Interviewer: The target is a WXG100 family type VII secretion target from Micrococcaceae.

Target sequence: MFELSSLRFSVESYIHSVSAMVTDVEAAHAAVNRCQIPDWKGQAKRRYDAARDEASQTMYRTQQSLHDLLACASAALRAIEDQHVRQISGLDLTGVR

Starting binder: SSFFFSLLKKLGKENPKLQKFFEELYEDMKSDPSISPERAEEGREKLAIIVGALSLKEKIEKQ

Computed backbone of the complex, before any changes:
């Protein structure tokens, strides 16, 4: 009862923070993808490109994980809101509770 | 945002294995006749971002 408003606020704050991180990780992913070096053909290029590809995959997977967290947090927020409505509706309908 | 890039660079600097990789690859760039000194320096700056991202991967995998 008393804690539903506090819990909702915490989940909303979490969603806001994770959304900001998604923006940052998307920028990092784009930056890694732009870390190409024109006109390079030597043996070291292969090592550099492999490292860049792995970094890009890491940023992409991090982005996907953050989106999964957002989906979970959004579902939790909806469940908190549904519980609040049920508590209010139960009190209104029964008059006892 | 520049905050996340700063975090990545810090993570990279704190990883001795990846710093050794960074230094080795930068020396390889400087020795590669197909890349100009100007391009090698550009590569060094970009490699710091790449190494930061790899450091993040290692932190995630340890959890």
């Amino acid at each position: 009862m008393f804690e539903l408003s506090s819990l909702r606020f915490s989940v909303e704050s979490y969603i806001h923070s994770v959304s900001a991180m998604v923006t940052d990780v998307e920028a990092a992913h784009a930056a890694v993808n732009r870390c190409q070096i024109p006109d390079w053909k030597g043996q070291a290029k292969r090592r550099y490109d492999a490292a860049r590809d792995e970094a890009s995959q890491t940023m992409y997977r991090t982005q996907q994980s953050l989106h999964d967290l957002l989906a979970c947090a959004s579902a939790a927020l909806r469940a908190i809101e549904d519980q609040h409505v049920r508590q209010i509706s139960g009190l209104d309908l029964t008059g006892v509770r | 945002s520049s905050f996340f890039f700063s975090l990545l660079k810090k993570l990279g600097k704190e990883n001795p294995k990846l710093q050794k990789f960074f230094e080795e690859l930068y020396e390889d760039m400087k020795s590669d006749p197909s890349i100009s000194p100007e391009r090698a320096e550009e590569g060094r700056e970009k490699l710091a971002i790449i190494v930061g991202a790899l450091s993040l991967k290692e932190k995630i995998e340890k959890q």

All structures and binding effects here are computed predictions rather than measurements.

What does D32->S, in a binder loop, do?

Designer: It is predicted to strengthen binding, so this candidate becomes the working design. The aspartate hydrogen-bonds to target W40, whereas serine only grazes target W40 and K41. The contacts don't explain the gain.

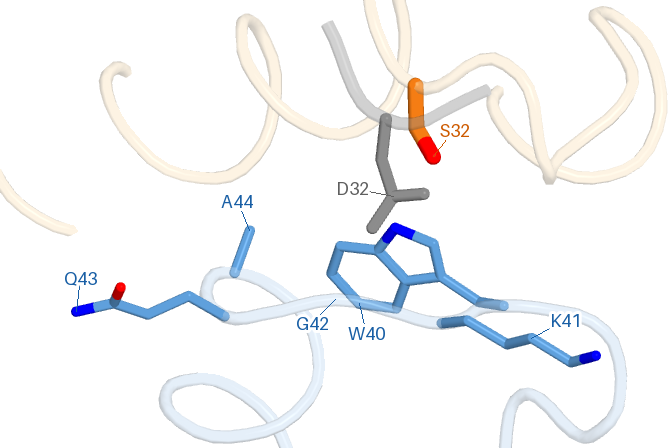
D32->S, with the old side chain gray, the new one orange, and target W40, K41, G42, Q43 and A44 blue. In every panel, a dashed line is a polar contact in that particular model; a bond that most other predictions lack is treated as absent in the text.

Interviewer: How about S34->R/L47->T, in the loop and helix 3?

Designer: Predicted affinity is far lower. Arginine loses the serine's hydrogen bond to the target K41 backbone and finds no steady partner. Threonine, shorter and more polar than leucine, gives up most of the packing against target Y48. Either mutation could be responsible, and neither is kept.

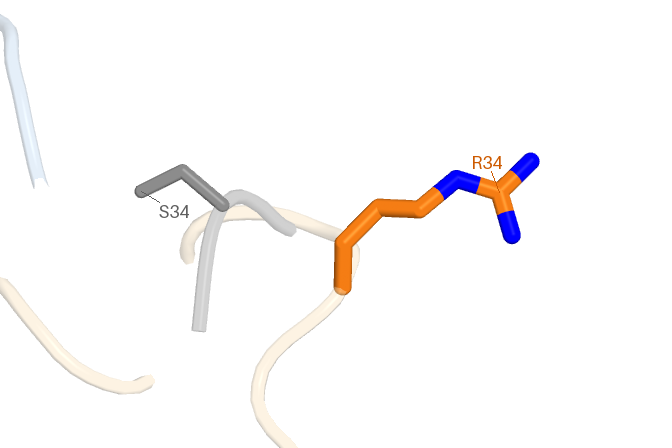
S34->R, with the old binder overlaid on the new pose.

Interviewer: And L47->R alone?

Designer: This is a much poorer predicted binder, so leucine stays. Arginine hardly meets target Y48, and binder F21 and I50 both lose target A51. Both substitutions at this position loosen the Y48 contact, suggesting that the ring needs a nonpolar partner.

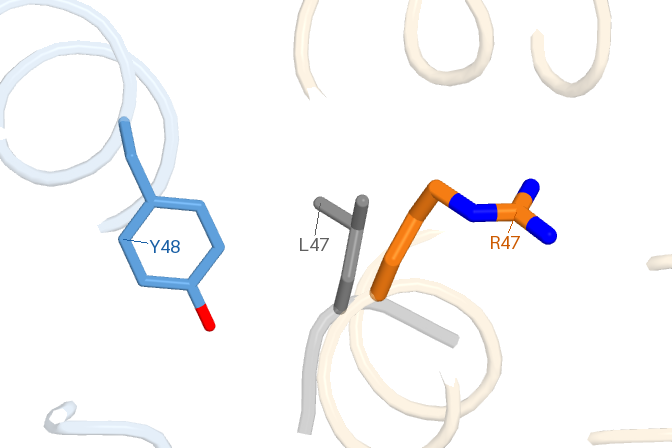
L47->R beside target Y48.

Interviewer: What happens with F21->L/K46->P, in helices 2 and 3?

Designer: The pair is predicted to weaken binding greatly and is dropped. Leucine loses the phenylalanine's contact with target A51. Proline still lies against target C35 but lacks the lysine's hydrogen bond to the target Q36 backbone. It may also distort helix 3, though this candidate cannot separate the two mutations.

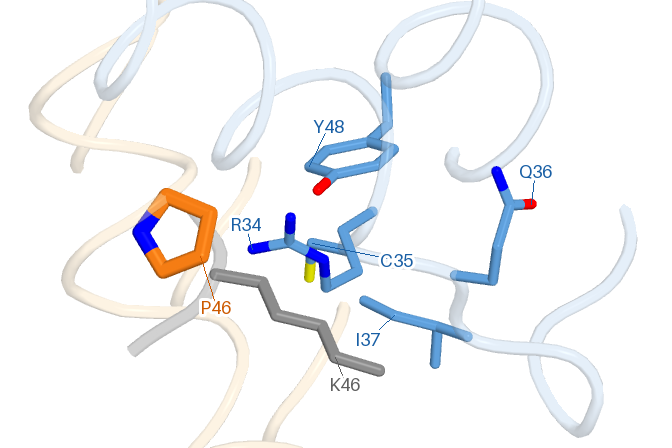
K46->P with target R34, C35, Q36, I37 and Y48.

Interviewer: What about L18->N/I60->L, also in helices 2 and 3?

Designer: Predicted affinity is higher, and both enter the working design. Binder position 18 has no lasting target contact before or after, and position 60 only brushes target T62 either way. Elsewhere, binder I35 gains target D39 and binder I50 gains target V32 and A55, while other contacts lapse, including binder M29 with target Y48. The benefit may be indirect and can't be assigned to either mutation.

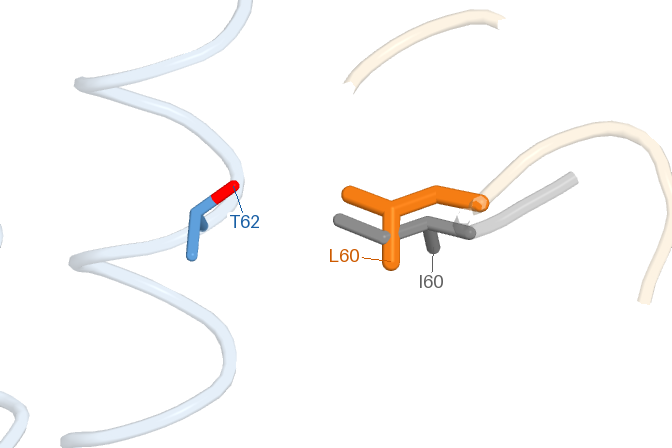
I60->L near target T62, with the old binder overlaid on the new pose.

Interviewer: How does M29->T, in helix 2, fare?

Designer: It is a far poorer predicted binder, so methionine remains. Its long, flexible side chain rests against target I37 and W40, which a short, branched threonine may be unable to reach. That is tentative, because the candidate cannot be placed reliably on the target.

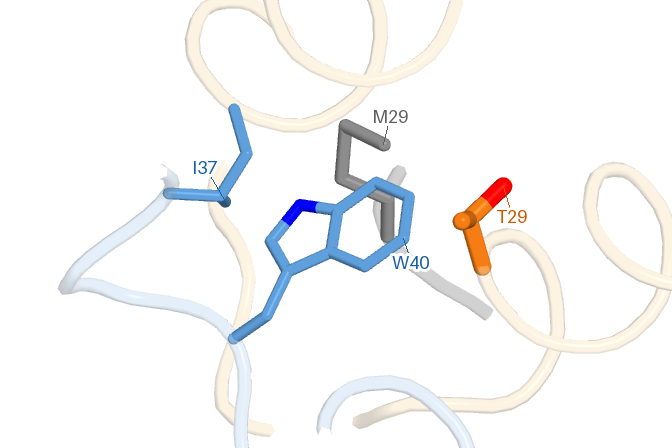
M29->T with target I37 and W40.

Interviewer: And I50->A, in helix 3?

Designer: That is predicted to weaken binding and is set aside. Isoleucine nestles among target V32, C35, Y48, A51, R52 and A55, while alanine retains only Y48. Binder L47 picks up target I37 and W40, but apparently this cannot replace the missing nonpolar bulk.

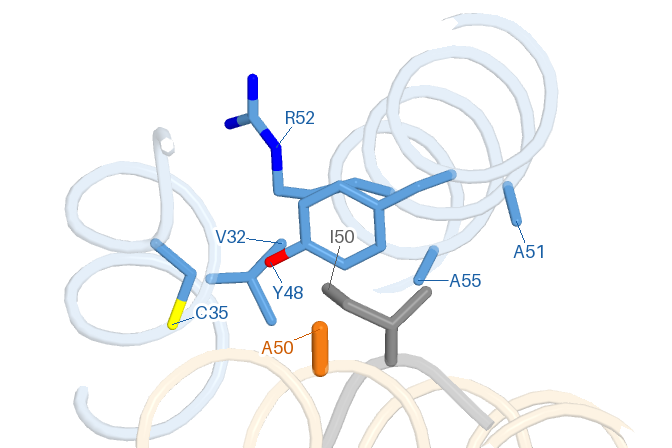
I50->A among target V32, C35, Y48, A51, R52 and A55.

Interviewer: What does G43->V do, earlier in that helix?

Designer: Predicted affinity is lower, so it isn't kept. Glycine scarcely reaches target I37, while valine sits against both I37 and W40. However, binder F4 loses target V25 and binder F5 loses target A28, among other shifts. Adding a side chain here may change how the whole binder sits.

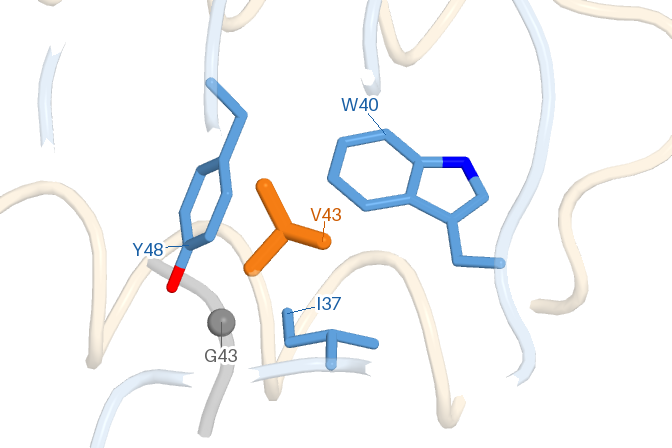
G43->V with target I37, W40 and Y48.

Interviewer: And G43->F?

Designer: It too is a poorer predicted binder, and glycine stays. The ring leans on target I37, but binder I49 loses target C35 and binder I50 loses target A55. Both replacements add local contact yet fare worse, which suggests there is little room for bulk.

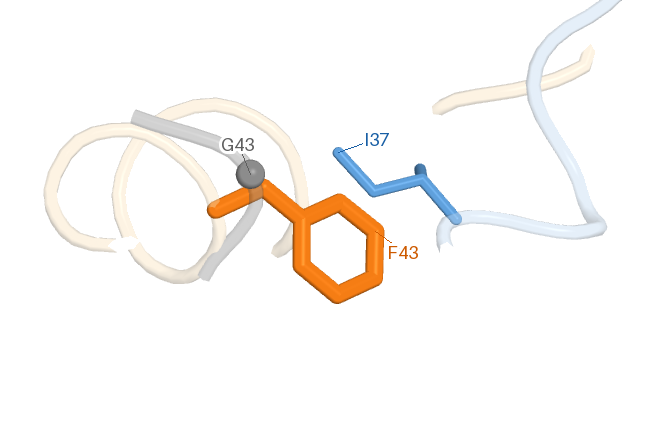
G43->F beside target I37.

Interviewer: What comes of I49->L, also in helix 3?

Designer: It is predicted to strengthen binding and joins the working design. Isoleucine contacts target C35, whereas leucine meets target A31 and V32. Binder F3 and F4 also gain target M21, although binder I50 lets go of target V32, C35 and A55. Leucine is the same size but branches farther from the backbone, so its shape may suit this nonpolar patch better.

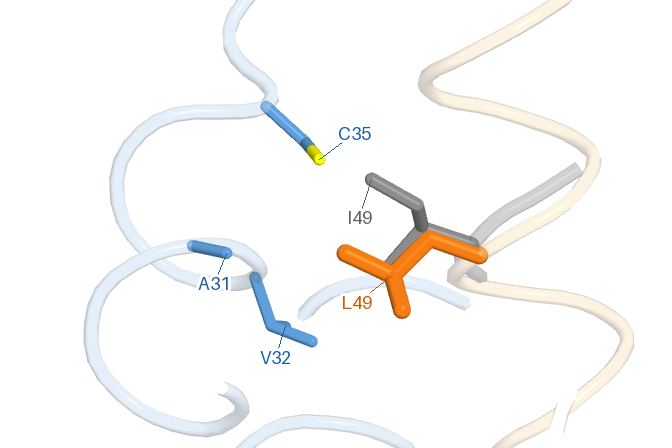
I49->L with target A31, V32 and C35.

Interviewer: How about L60->N, near the binder's C-terminus?

Designer: Predicted affinity is about the same, and the working design keeps leucine. Its faint contact with target T62 disappears with asparagine, so this position seems to contribute little directly.

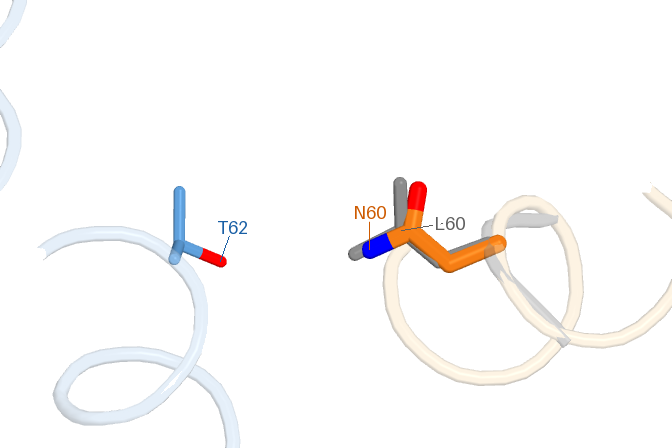
L60->N near target T62.

Interviewer: What does L54->Y do in helix 3?

Designer: It lowers predicted affinity and is dropped. Tyrosine keeps the leucine's contact with target E54 and adds target A51. Farther away, binder F3 and F4 lose target M21, and F4 also loses target M59. Accommodating the larger ring may come at the expense of helix 1.

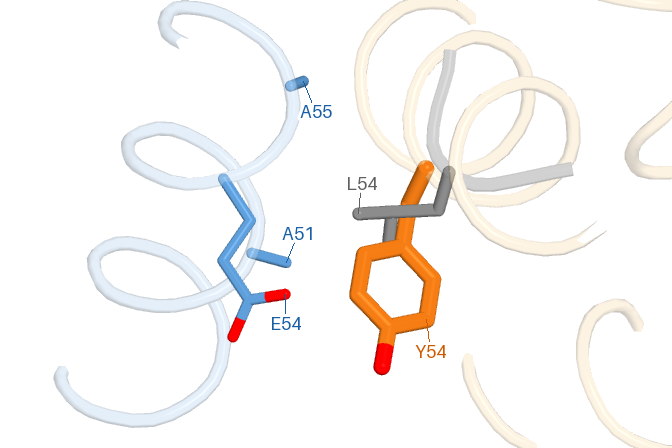
L54->Y with target A51, E54 and A55.

Interviewer: And F4->D, in helix 1?

Designer: This candidate is a poorer predicted binder, so phenylalanine stays. The ring spans target M21, D24, V25, A28 and M59, while aspartate holds no consistent contact. A small, charged side chain is probably ill suited to this mostly nonpolar surface, and target D24 may repel it.

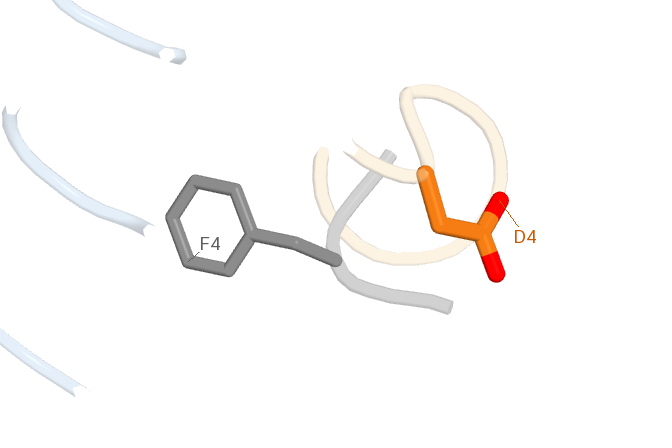
F4->D, with the old binder overlaid on the new pose.

Interviewer: What about D28->M/K57->Q, in helices 2 and 3?

Designer: Together they are predicted to weaken binding sharply, and neither is carried forward. Methionine keeps the aspartate's contact with target A44 but not its hydrogen bond to target W40, and binder L25 loses W40 too. Glutamine still lies along target E54 and T58, hydrogen-bonding to both, but cannot make the lysine's salt bridge with E54. Either loss could matter.

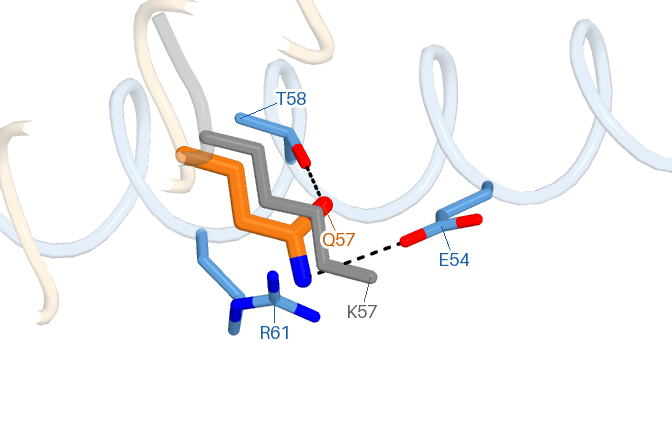
K57->Q with target E54, T58 and R61.

Interviewer: What is the effect of L56->F, in helix 3?

Designer: Predicted affinity hardly moves, so leucine stays. It only skims target M59 and T62, whereas phenylalanine settles against both and against target T58. Meanwhile, binder F3 loses target M21. The gain and loss may offset each other, or the extra contact may simply be worth little.

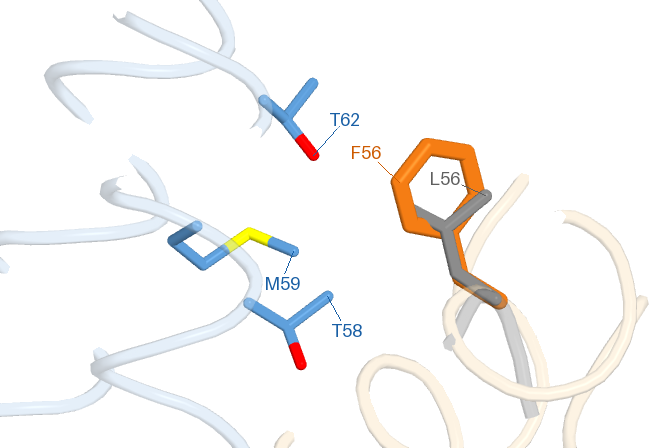
L56->F with target T58, M59 and T62.

Interviewer: How does F21->L, in helix 2, fare by itself?

Designer: Predicted binding is essentially unchanged, and the working design retains phenylalanine. The ring's packing against target R47 and A51 shrinks to a glancing contact with R47, so it seems dispensable. This points to K46->P as the likelier cause of the earlier pair's result, although the working design has changed since then.

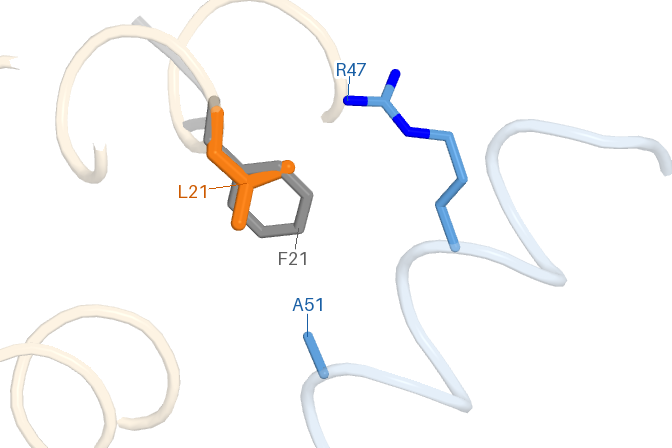
F21->L with target R47 and A51.

Interviewer: And D28->F, in the same helix?

Designer: It is a far poorer predicted binder, so aspartate remains. The aspartate hydrogen-bonds to target W40 and rests against target A44. With phenylalanine, the binder's placement is too uncertain for its contacts to be described. Neither methionine nor phenylalanine can stand in for the carboxylate, and both candidates fall well behind, which suggests that this spot needs a small hydrogen-bond acceptor.

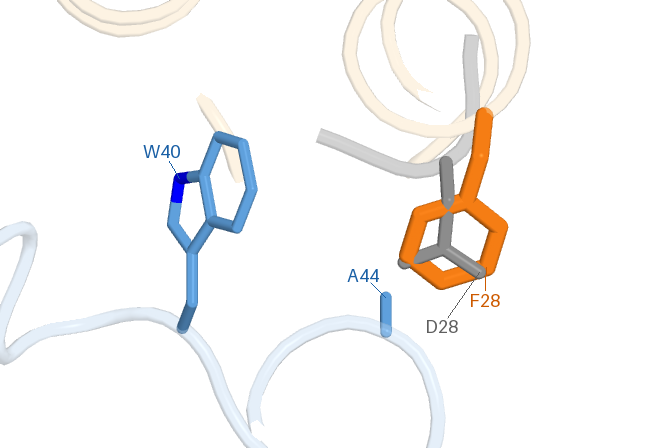
D28->F with target W40 and A44.

Interviewer: Which design comes out best overall?

Designer: The working design carrying D32->S/L18->N/I60->L/I49->L. It is a far better predicted binder than the starting one, and its interface is modelled with confidence.

Final binder: SSFFFSLLKKLGKENPKNQKFFEELYEDMKSSPSISPERAEEGREKLALIVGALSLKEKLEKQ

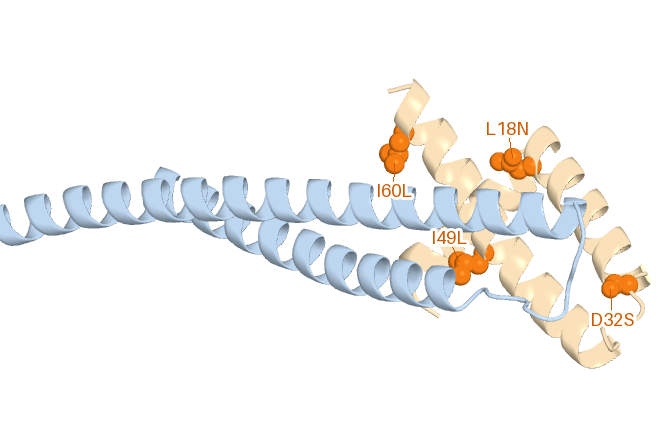
The whole final complex, with the target pale blue, the binder pale orange, and the side chains that differ from the start as orange spheres.

Interviewer: What does this target want from a binder?

Designer: The predictions favor a broad nonpolar face drawn from all three binder helices. That means a large hydrophobic side chain at binder position 4 for the patch around target V25 and A28, and a long, flexible one at position 29 for target I37 and W40. In helix 3, they favor binder L47 against target Y48, binder L49 against target A31 and V32, and the bulk of binder I50 beside target Y48, A51 and R52.

Around that face, they favor keeping the hydrogen bonds from binder D28 to target W40 and, probably, from binder K46 to the target Q36 backbone. The salt bridge between binder K57 and target E54 may help as well, though no candidate isolates it. Binder positions 21, 56 and 60 tolerate the alternatives tried.

They disfavor charge at binder positions 4 and 47, shorter side chains at 29 and 50, added bulk at 43 and 54, large nonpolar residues at 28, and probably proline at 46. Extra local contact does not by itself raise predicted affinity, so each side chain is best judged by how the whole interface responds.